# A nanobody against an archaeal HTH arsR-type domain-containing protein

Target sequence: MEEETNLVKFFGDNPFVRILDSLIDNIGEDYSKKEIQELAGISKASLFSHWAKLEGLNLVKVTRVFGKTKLFTLNTKSQLIKDILKFEARMIEETIPKETISVKA

Starting nanobody, numbered sequentially along the chain: QVQLVESGGGLVQPGGSLRLSCAASGFTFSIAGMYWVRQAPGKGPEWLSHMYLYLGLTKYTDSVKGRFTISRDNAKNTLYLQMNSLKPDDTAVYYCVAQSRRRPSIYYWGQGTQVTVSS

Computed backbone of the complex, before any changes:
């Protein structure tokens, strides 16, 4: 049973949140839209329907262009991205003293 | 595979200082939740400090606030704990702990390093 990320737990399991989780997990890397679709485990239609919002809120930025293909990365300079990461940190903080499950790697 | 290896523990006199290091591998260090936890003999674990690494946000428990400082070097995948004004009550095994984003109830622990503060 896979546990959900804190962002999924709070905002719901939907393509928009899955895209964010995938980009956060791979912070500093850039990807084509097709690669982001694959990382997030969503359909092409779902990626398309959410992409304008990602760009309009400045959550992603273009890093490289190869002909018709653009590569995108998480826009870590976006205040919205910073606030999303701070929110996740707060969720973690609120659970630390009460609940600890340890797995030695 | 996640690995956390603490070092820098030892014997120190009251009022002294130590710096602990935690070498990390097997996960994306720059976005991990990282913690220092100590456990004195016969007592439960005490979560001293954490750092939400990408943003550099830090928090401390009251017992160490002002005396201990958490920091990191992302190029070396290393977390640090600078411990100043040490007291006998700080004697414990100190653990570096990492938290998974994908499974946030899972905490990975290092083997620990002993800190002993005595005259």
């Amino acid at each position: 049973m896979e546990e959900e990320t804190n962002l999924v737990k709070f905002f719901g399991d939907n393509p928009f949140v899955r895209i964010l989780d995938s980009l956060i997990d791979n912070i500093g890397e850039d990807y084509s839209k097709k690669e982001i679709q694959e990382l997030a485990g969503i359909s092409k239609a779902s990626l398309f329907s959410h992409w304008a919002k990602l760009e309009g809120l400045n959550l992603v930025k273009v890093t490289r262009v190869f002909g018709k293909t653009k590569l995108f990365t998480l826009n870590t300079k976006s205040q919205l991205i910073k606030d999303i990461l701070k929110f996740e940190a707060r969720m973690i903080e609120e659970t630390i003293p009460k609940e600890t499950i340890s797995v030695k790697a | 595979q996640v690995q956390l290896v603490e070092s820098g523990g030892g014997l120190v006199q009251p009022g002294g200082s130590l710096r602990l290091s935690c070498a990390a591998s097997g996960f994306t260090f720059s976005i991990a939740g990282m913690y220092w936890v100590r456990q004195a003999p016969g007592k439960g674990p005490e979560w001293l400090s954490h750092m939400y690494l990408y943003l550099g946000l830090t928090k401390y428990t009251d017992s160490v606030k002002g005396r201990f400082t958490i920091s990191r070097d992302n190029a070396k995948n290393t977390l640090y704990l600078q411990m100043n004004s040490l007291k006998p009550d700080d004697t414990a095994v100190y653990y570096c702990v990492a938290q998974s984003r994908r499974r946030p109830s899972i905490y990975y622990w290092g083997q620990g390093t002993q800190v002993t503060v005595s005259s």

All structures and binding outcomes here are computed predictions, with no experiments behind them.

## CDR3 and CDR1

In the binder's CDR3, Ser105 hydrogen-bonds to target Glu3, while Tyr107 rests on target Thr100 and pairs its backbone with target Ile101 and Val103. After Ser105Asn + Tyr107His, is the binder predicted to bind more or less avidly?

Apparently neither, so the starting design remains the incumbent, the best so far. Asn105 trades the Glu3 bonds for a backbone bond to target Ile101. His107 keeps the backbone pairing, which needs no particular side chain, and also reaches target Ile96. Gains and losses may cancel.

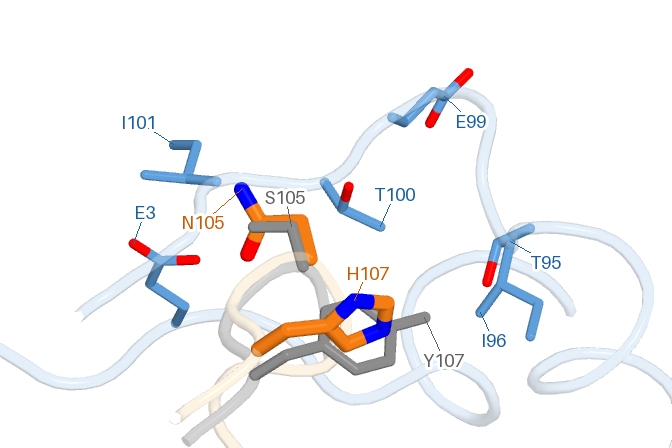
Ser105Asn + Tyr107His near target Glu3, Ile96, Thr100 and Ile101, with old side chains gray, new ones orange and target residues blue. The close-ups each come from a single predicted structure, whose polar contacts are dashed; the text follows the consensus of the predictions, so the two can differ.

Gly33 in the binder's CDR1 has no lasting contact, and Tyr107 lies along target Thr100, Ile101 and Val103. Does the Gly33Ala + Tyr107Phe variant enhance predicted binding?

Yes, it does, and it becomes the incumbent. Ala33 grazes target Ile92, while Phe107 loses the backbone pairing and only brushes target Thr100 and Ser102. Elsewhere, binder Thr28 bonds to the backbone of target Asp25, and binder Arg101 and Pro104 gain contact with target Asp21 and Thr5, respectively. The loops may sit better, but neither swap can claim the credit alone.

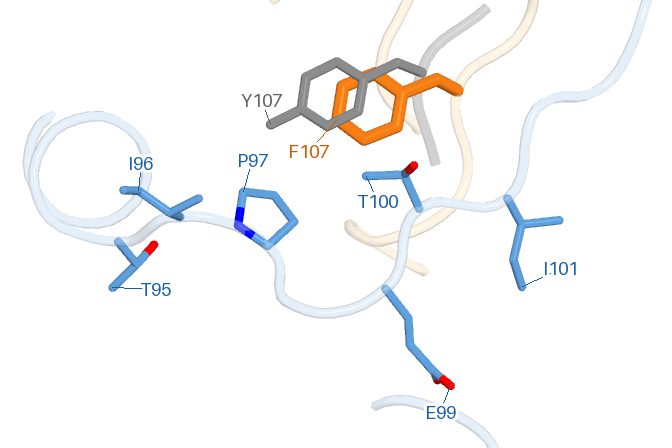
Tyr107Phe beside target Ile96, Thr100 and Ile101.

## CDR2 and CDR3

Binder Tyr52, in CDR2, lies against target Ala89, Ile92 and Glu93 and hydrogen-bonds to Glu93. Tyr108, in CDR3, has no stable contact. If we make Tyr52Arg + Tyr108His, do we lose predicted affinity?

Yes, it falls sharply, and the incumbent stands. Arg52 still meets Ala89 and Ile92 but loses Glu93, despite their opposite charges. His108 stays unengaged. A flexible, charged chain probably covers this largely nonpolar patch less well than a ring, though the swaps are not tested separately.

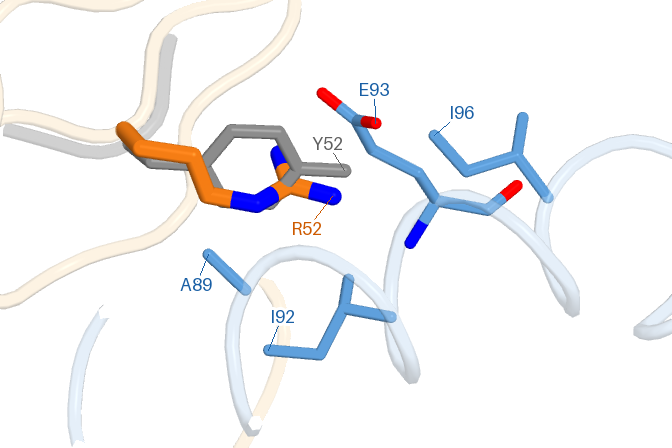
Tyr52Arg with target Ala89, Ile92 and Glu93.

Binder Leu55, in CDR2, leans on target Lys86. Arg102, in CDR3, forms a salt bridge with target Asp25 and a hydrogen bond with target Ser22. How is predicted binding affected by Leu55Val + Arg102Glu?

Very negatively, so both swaps are dropped. Val55 touches target Leu85 instead, and Glu102 loses the arginine's bonds while putting a negative charge near Asp25. Turning attraction into repulsion is the likeliest cause, although the shorter Val55 may contribute.

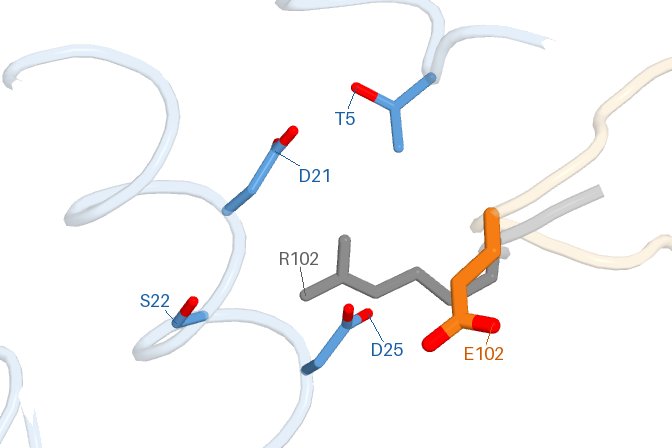
Arg102Glu near target Asp21, Ser22 and Asp25.

Binder Leu55 meets target Lys86, and Arg103 in CDR3 meets target Glu3. Does Leu55Gly + Arg103Lys leave predicted binding unchanged?

No, it goes down, and the incumbent stays. Lys103 preserves both the charge and the Glu3 contact, but Gly55 has no side chain to offer. The binder also loses the bond from Thr28 to target Asp25 and the contact from Tyr54 to target Thr76. Removing the leucine's nonpolar surface, and perhaps loosening CDR2, is the more plausible explanation.

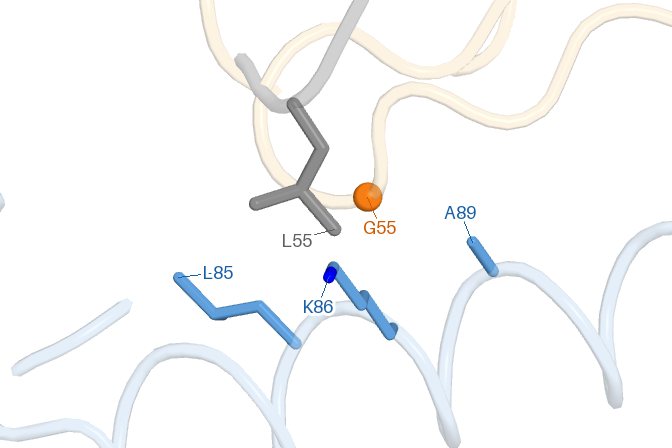
Leu55Gly near target Leu85, Lys86 and Ala89, with the old binder laid onto the new pose.

In the binder's CDR2, Tyr52 covers target Ala89, Ile92 and Glu93, and Tyr54 touches target Ile27, Thr76 and Leu85. How is the Tyr52Leu + Tyr54Pro variant predicted to bind compared with the incumbent?

About as tightly, so the incumbent keeps its place. Leu52 covers the same residues without the hydrogen bond to Glu93, and Pro54 retains Ile27 and Leu85 but not Thr76. Smaller nonpolar side chains may suffice here, or one swap may be masking the other.

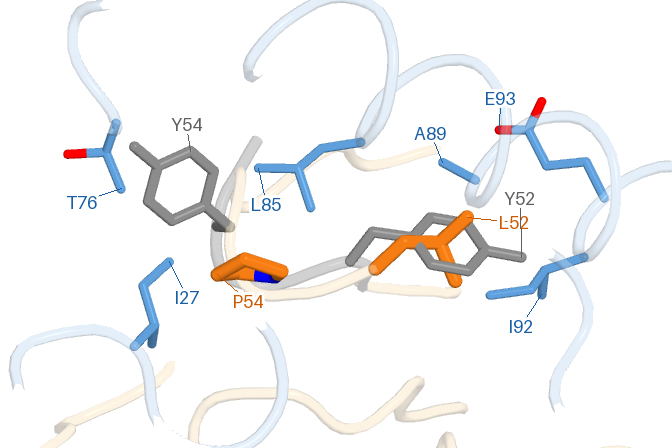
Tyr52Leu + Tyr54Pro with target Ile27, Thr76, Leu85, Ala89, Ile92 and Glu93.

## CDR3 from tip to base

Binder Phe107 only skims target Thr100 and Ser102. After Phe107Met, does the modelled binder hold the target more or less avidly?

Neither, it seems, and phenylalanine stays. Met107 settles against Thr100 and restores the backbone pairing with target Ile101 and Val103, while binder Ile106 also meets Val103. Since these contacts bring no gain, this end of the target probably contributes little.

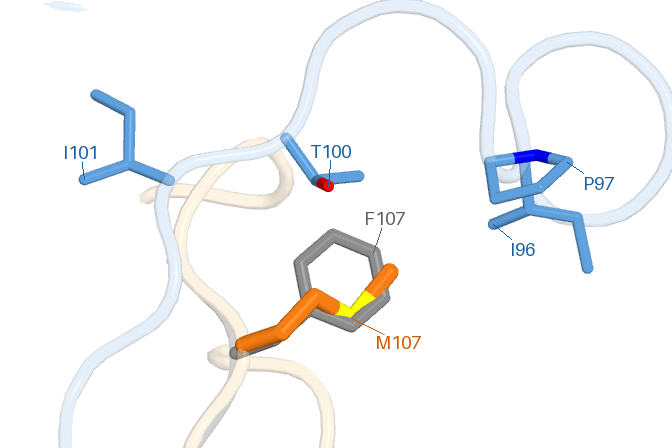
Phe107Met beside target Ile96, Thr100 and Ile101.

Binder Arg103 rests against target Glu3. Does the Arg103Ile variant enhance predicted binding?

No, binding is essentially unaltered, and the swap is not kept. Ile103 touches Glu3 too. The arginine makes no salt bridge there, which may be why its charge is dispensable.

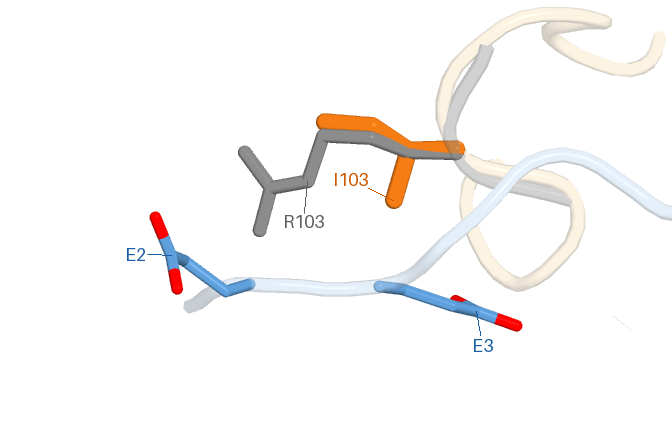
Arg103Ile near target Glu2 and Glu3.

Binder Arg101 forms salt bridges with target Asp21, Asp25 and Glu88, bonds to the Asp21 backbone and lies against target Ile24. Arg103 touches target Glu3. If we make Arg101Lys + Arg103Ile, do we lose predicted affinity?

Yes, heavily, and the incumbent remains. The variant cannot be placed on the target with any certainty, so its contacts are unknown. Arg103Ile alone makes little difference, which points to Arg101Lys. Lysine keeps the charge, but its compact amino group probably cannot span the acidic cluster as arginine's broad guanidinium group does.

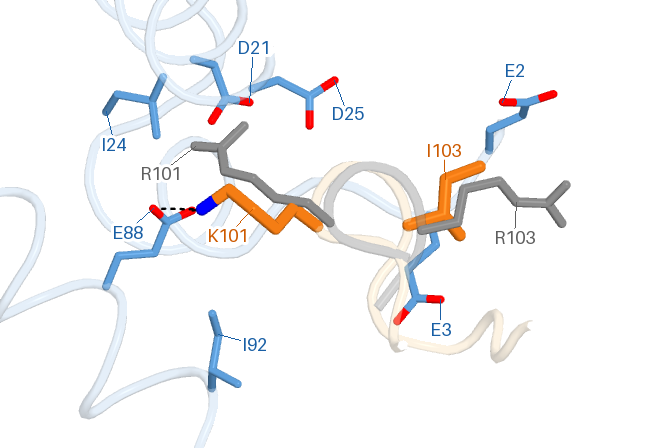
Arg101Lys + Arg103Ile with target Glu3, Asp21, Ile24, Asp25 and Glu88.

Binder Pro104 nestles against target Glu3, Thr5 and Asn6, and Ser105 hydrogen-bonds to Glu3. What does Pro104Glu + Ser105Lys do to predicted binding?

It weakens it greatly, so neither swap survives. Glu104 gains a hydrogen bond to Asn6 and a salt bridge with target Lys9, while Lys105 exchanges the Glu3 bonds for a backbone bond to target Ile101. Asn105 makes that same exchange in the first variant with no net cost, so suspicion falls on losing proline's snug fit and rigidity, though the lysine is not cleared.

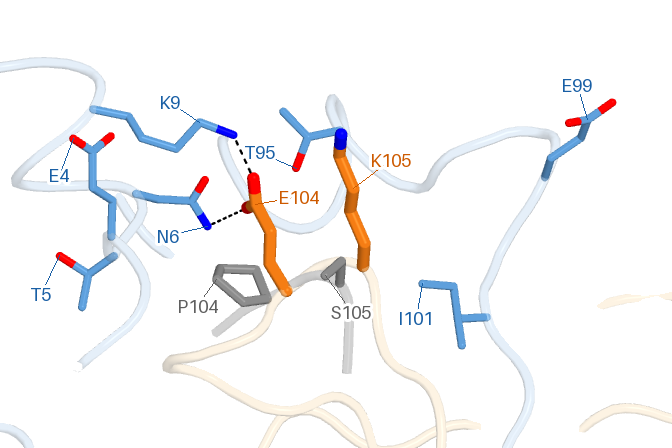
Pro104Glu + Ser105Lys near target Thr5, Asn6, Lys9 and Ile101.

## The loops around the target's helices

Binder Tyr54 touches target Ile27, Thr76 and Leu85. Does Tyr54Pro on its own leave predicted binding unchanged?

No, it goes up, and this variant is the new incumbent. Pro54 touches only Leu85, but the pose shifts: binder Tyr52 now reaches Leu85 and hydrogen-bonds to target Glu88, and binder Ile31 moves from Ile27 to target Asp25. Proline may shape CDR2 so that Tyr52 fits better. That would explain why the same swap brings no gain alongside Leu52, which has neither ring nor hydroxyl.

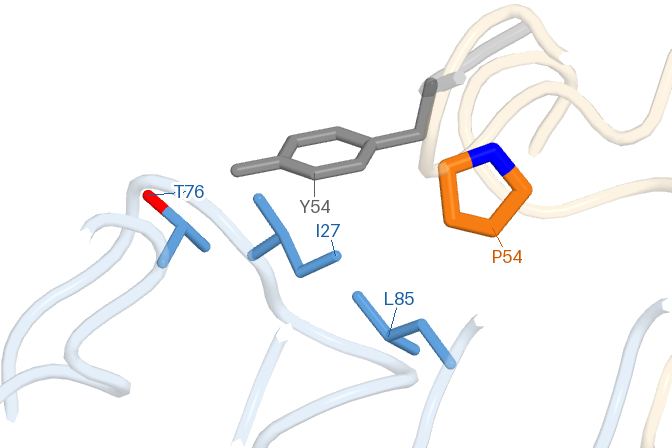
Tyr54Pro with target Ile27, Thr76 and Leu85.

Ile106, in the binder's CDR3, makes only glancing contact with target Glu3. How should the Ile106Thr variant bind relative to the incumbent, going by the prediction?

Much as the incumbent does, so isoleucine stays. Thr106 is just as distant a neighbor of Glu3, and polarity probably matters little at so peripheral a position.

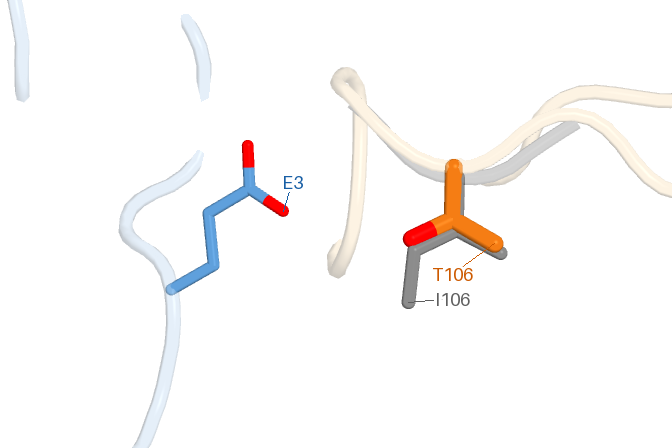
Ile106Thr beside target Glu3.

Binder Ile31, in CDR1, now lies against target Asp25, and Arg103 just grazes target Glu3. After Ile31His + Arg103Asn, is binding predicted to be more or less avid?

Less avid, it seems, and the incumbent holds. His31 finds no lasting partner, although Asn103 touches Glu3 and binder Gln99 gains a hydrogen bond to target Thr95. Since position 103 has tolerated isoleucine, CDR1 losing its hold near Asp25 is the likelier cause.

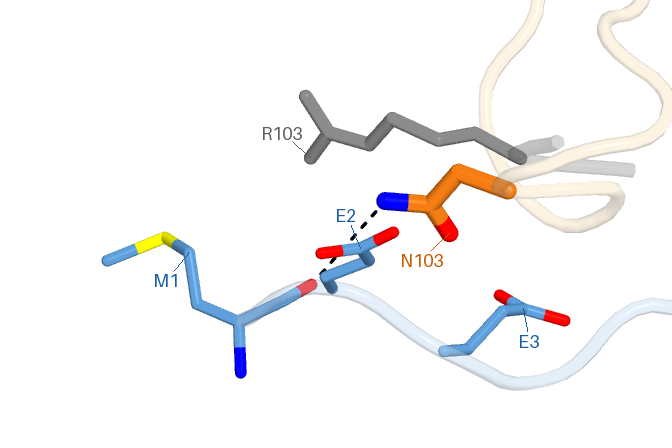
Arg103Asn near target Met1, Glu2 and Glu3.

Binder Thr28, in CDR1, lightly touches target Asp25. Tyr52 spans target Leu85, Glu88, Ala89 and Ile92, with its hydrogen bond to Glu88. Does the Thr28Asn + Tyr52Gln variant enhance predicted binding?

No, it reduces it drastically and is set aside. Asn28 is as marginal as the threonine, whereas Gln52 keeps only Ala89 and Ile92. As with Arg52, a flexible polar chain appears to be a poor substitute for the ring, though neither is tested alone.

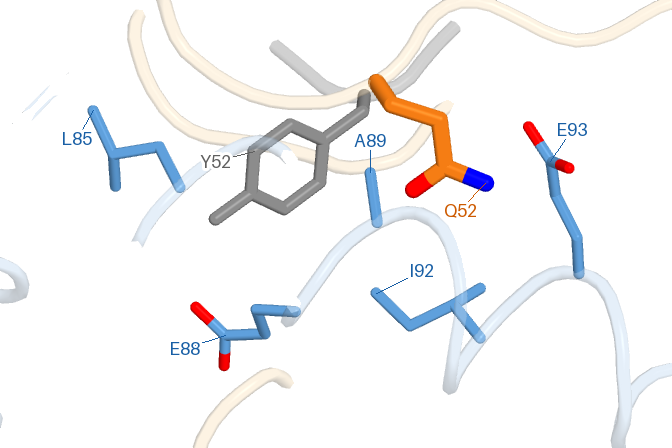
Tyr52Gln with target Leu85, Glu88, Ala89 and Ile92.

Binder His50, in CDR2, brushes target Glu93 and Ile96, and Gln99, in CDR3, brushes target Ile92. If we make His50Arg + Gln99Ile, do we lose predicted affinity?

No, it is kept, but without a gain the incumbent stays. Arg50 forms a salt bridge with Glu93, and Ile99 only skims Ile92 and Ile96. Meanwhile binder Leu55 moves from target Lys86 to Lys82. The new bridge may add little because burying charges costs them their water, or other shifts may offset it.

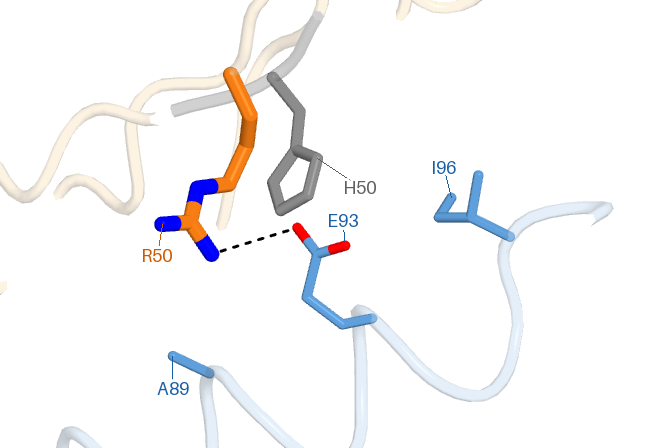
His50Arg near target Ala89, Glu93 and Ile96.

Ala32, in the binder's CDR1, has no regular partner, and Arg103 is at the edge of target Glu3. How is predicted binding affected by Ala32Ser + Arg103Gln?

Positively, and the variant becomes the incumbent. Ser32 grazes target Ile92, and Gln103 sits against Glu3. Binder Ser30 replaces Ile31 at target Asp25 and adds a hydrogen bond, while binder Arg101 nestles against target Asp21 again. A small CDR1 rearrangement is a plausible cause, since other residues at 103 also touch Glu3 without a gain, but neither swap is isolated.

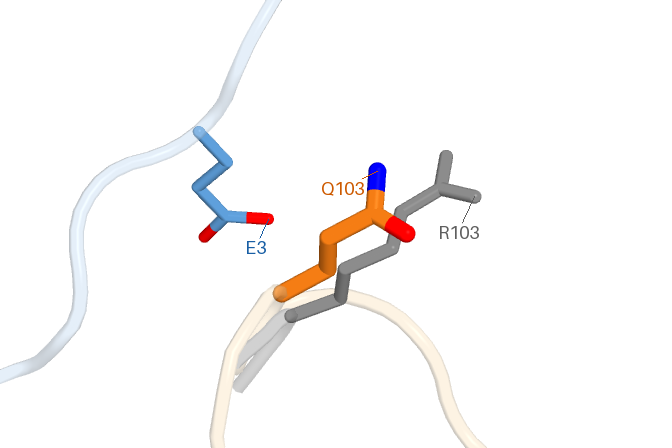
Arg103Gln beside target Glu3.

Binder His50 faintly touches target Ile96, and Arg101 bridges target Asp21, Asp25 and Glu88 while lying on Ile24. Does His50Gly + Arg101His leave predicted binding unchanged?

No, it goes down, and the incumbent stands. Gly50 loses its slight contact. His101 hydrogen-bonds to the same acidic residues and still meets Ile24, but the salt bridges are gone. Taken with the lysine variant, this suggests that the site favors both arginine's charge and its shape, though Gly50 may share the blame.

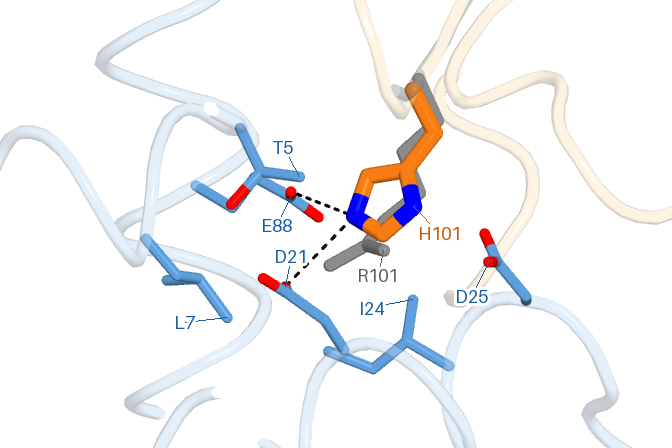
Arg101His with target Asp21, Ile24, Asp25 and Glu88.

## The whole interface

The best design carries Ala32Ser + Gly33Ala + Tyr54Pro + Arg103Gln + Tyr107Phe. It is predicted to bind far better than the start, with a confidently modelled interface.

Final sequence: QVQLVESGGGLVQPGGSLRLSCAASGFTFSISAMYWVRQAPGKGPEWLSHMYLPLGLTKYTDSVKGRFTISRDNAKNTLYLQMNSLKPDDTAVYYCVAQSRRQPSIFYWGQGTQVTVSS

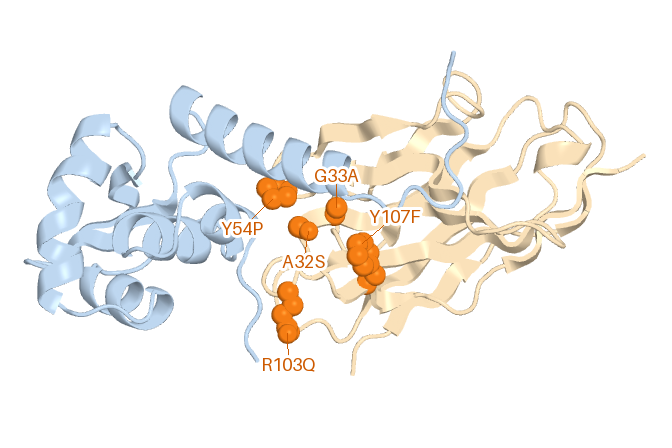
The final complex, with the target pale blue, the binder pale orange and the side chains that differ from the start as orange spheres.

What does this target want from a binder? The predictions favor arginine at binder position 101, spanning target Asp21, Asp25 and Glu88. Binder Arg102 and Ser30 support it at Asp25, with a positive charge and a hydrogen bond respectively.

On the target helix running through Leu85 to Ile92, they favor tyrosine at binder position 52, proline at 54 and leucine at 55. Binder Lys59 pairs with target Glu93, and binder Tyr35 and Trp47 cover target Ile96, though these positions go untested. Near target Glu3, Thr5 and Asn6, binder Pro104 appears worth keeping, while binder positions 103, 106 and 107 accept some variety.

The predictions argue against lysine or histidine at binder position 101, an acid at 102 or 104, flexible polar chains at 52, glycine at 55 and histidine at 31, although each of these comes paired with another swap. They also suggest that an added salt bridge or backbone bond is worth less than preserving the fit at the acidic cluster and the neighboring helix.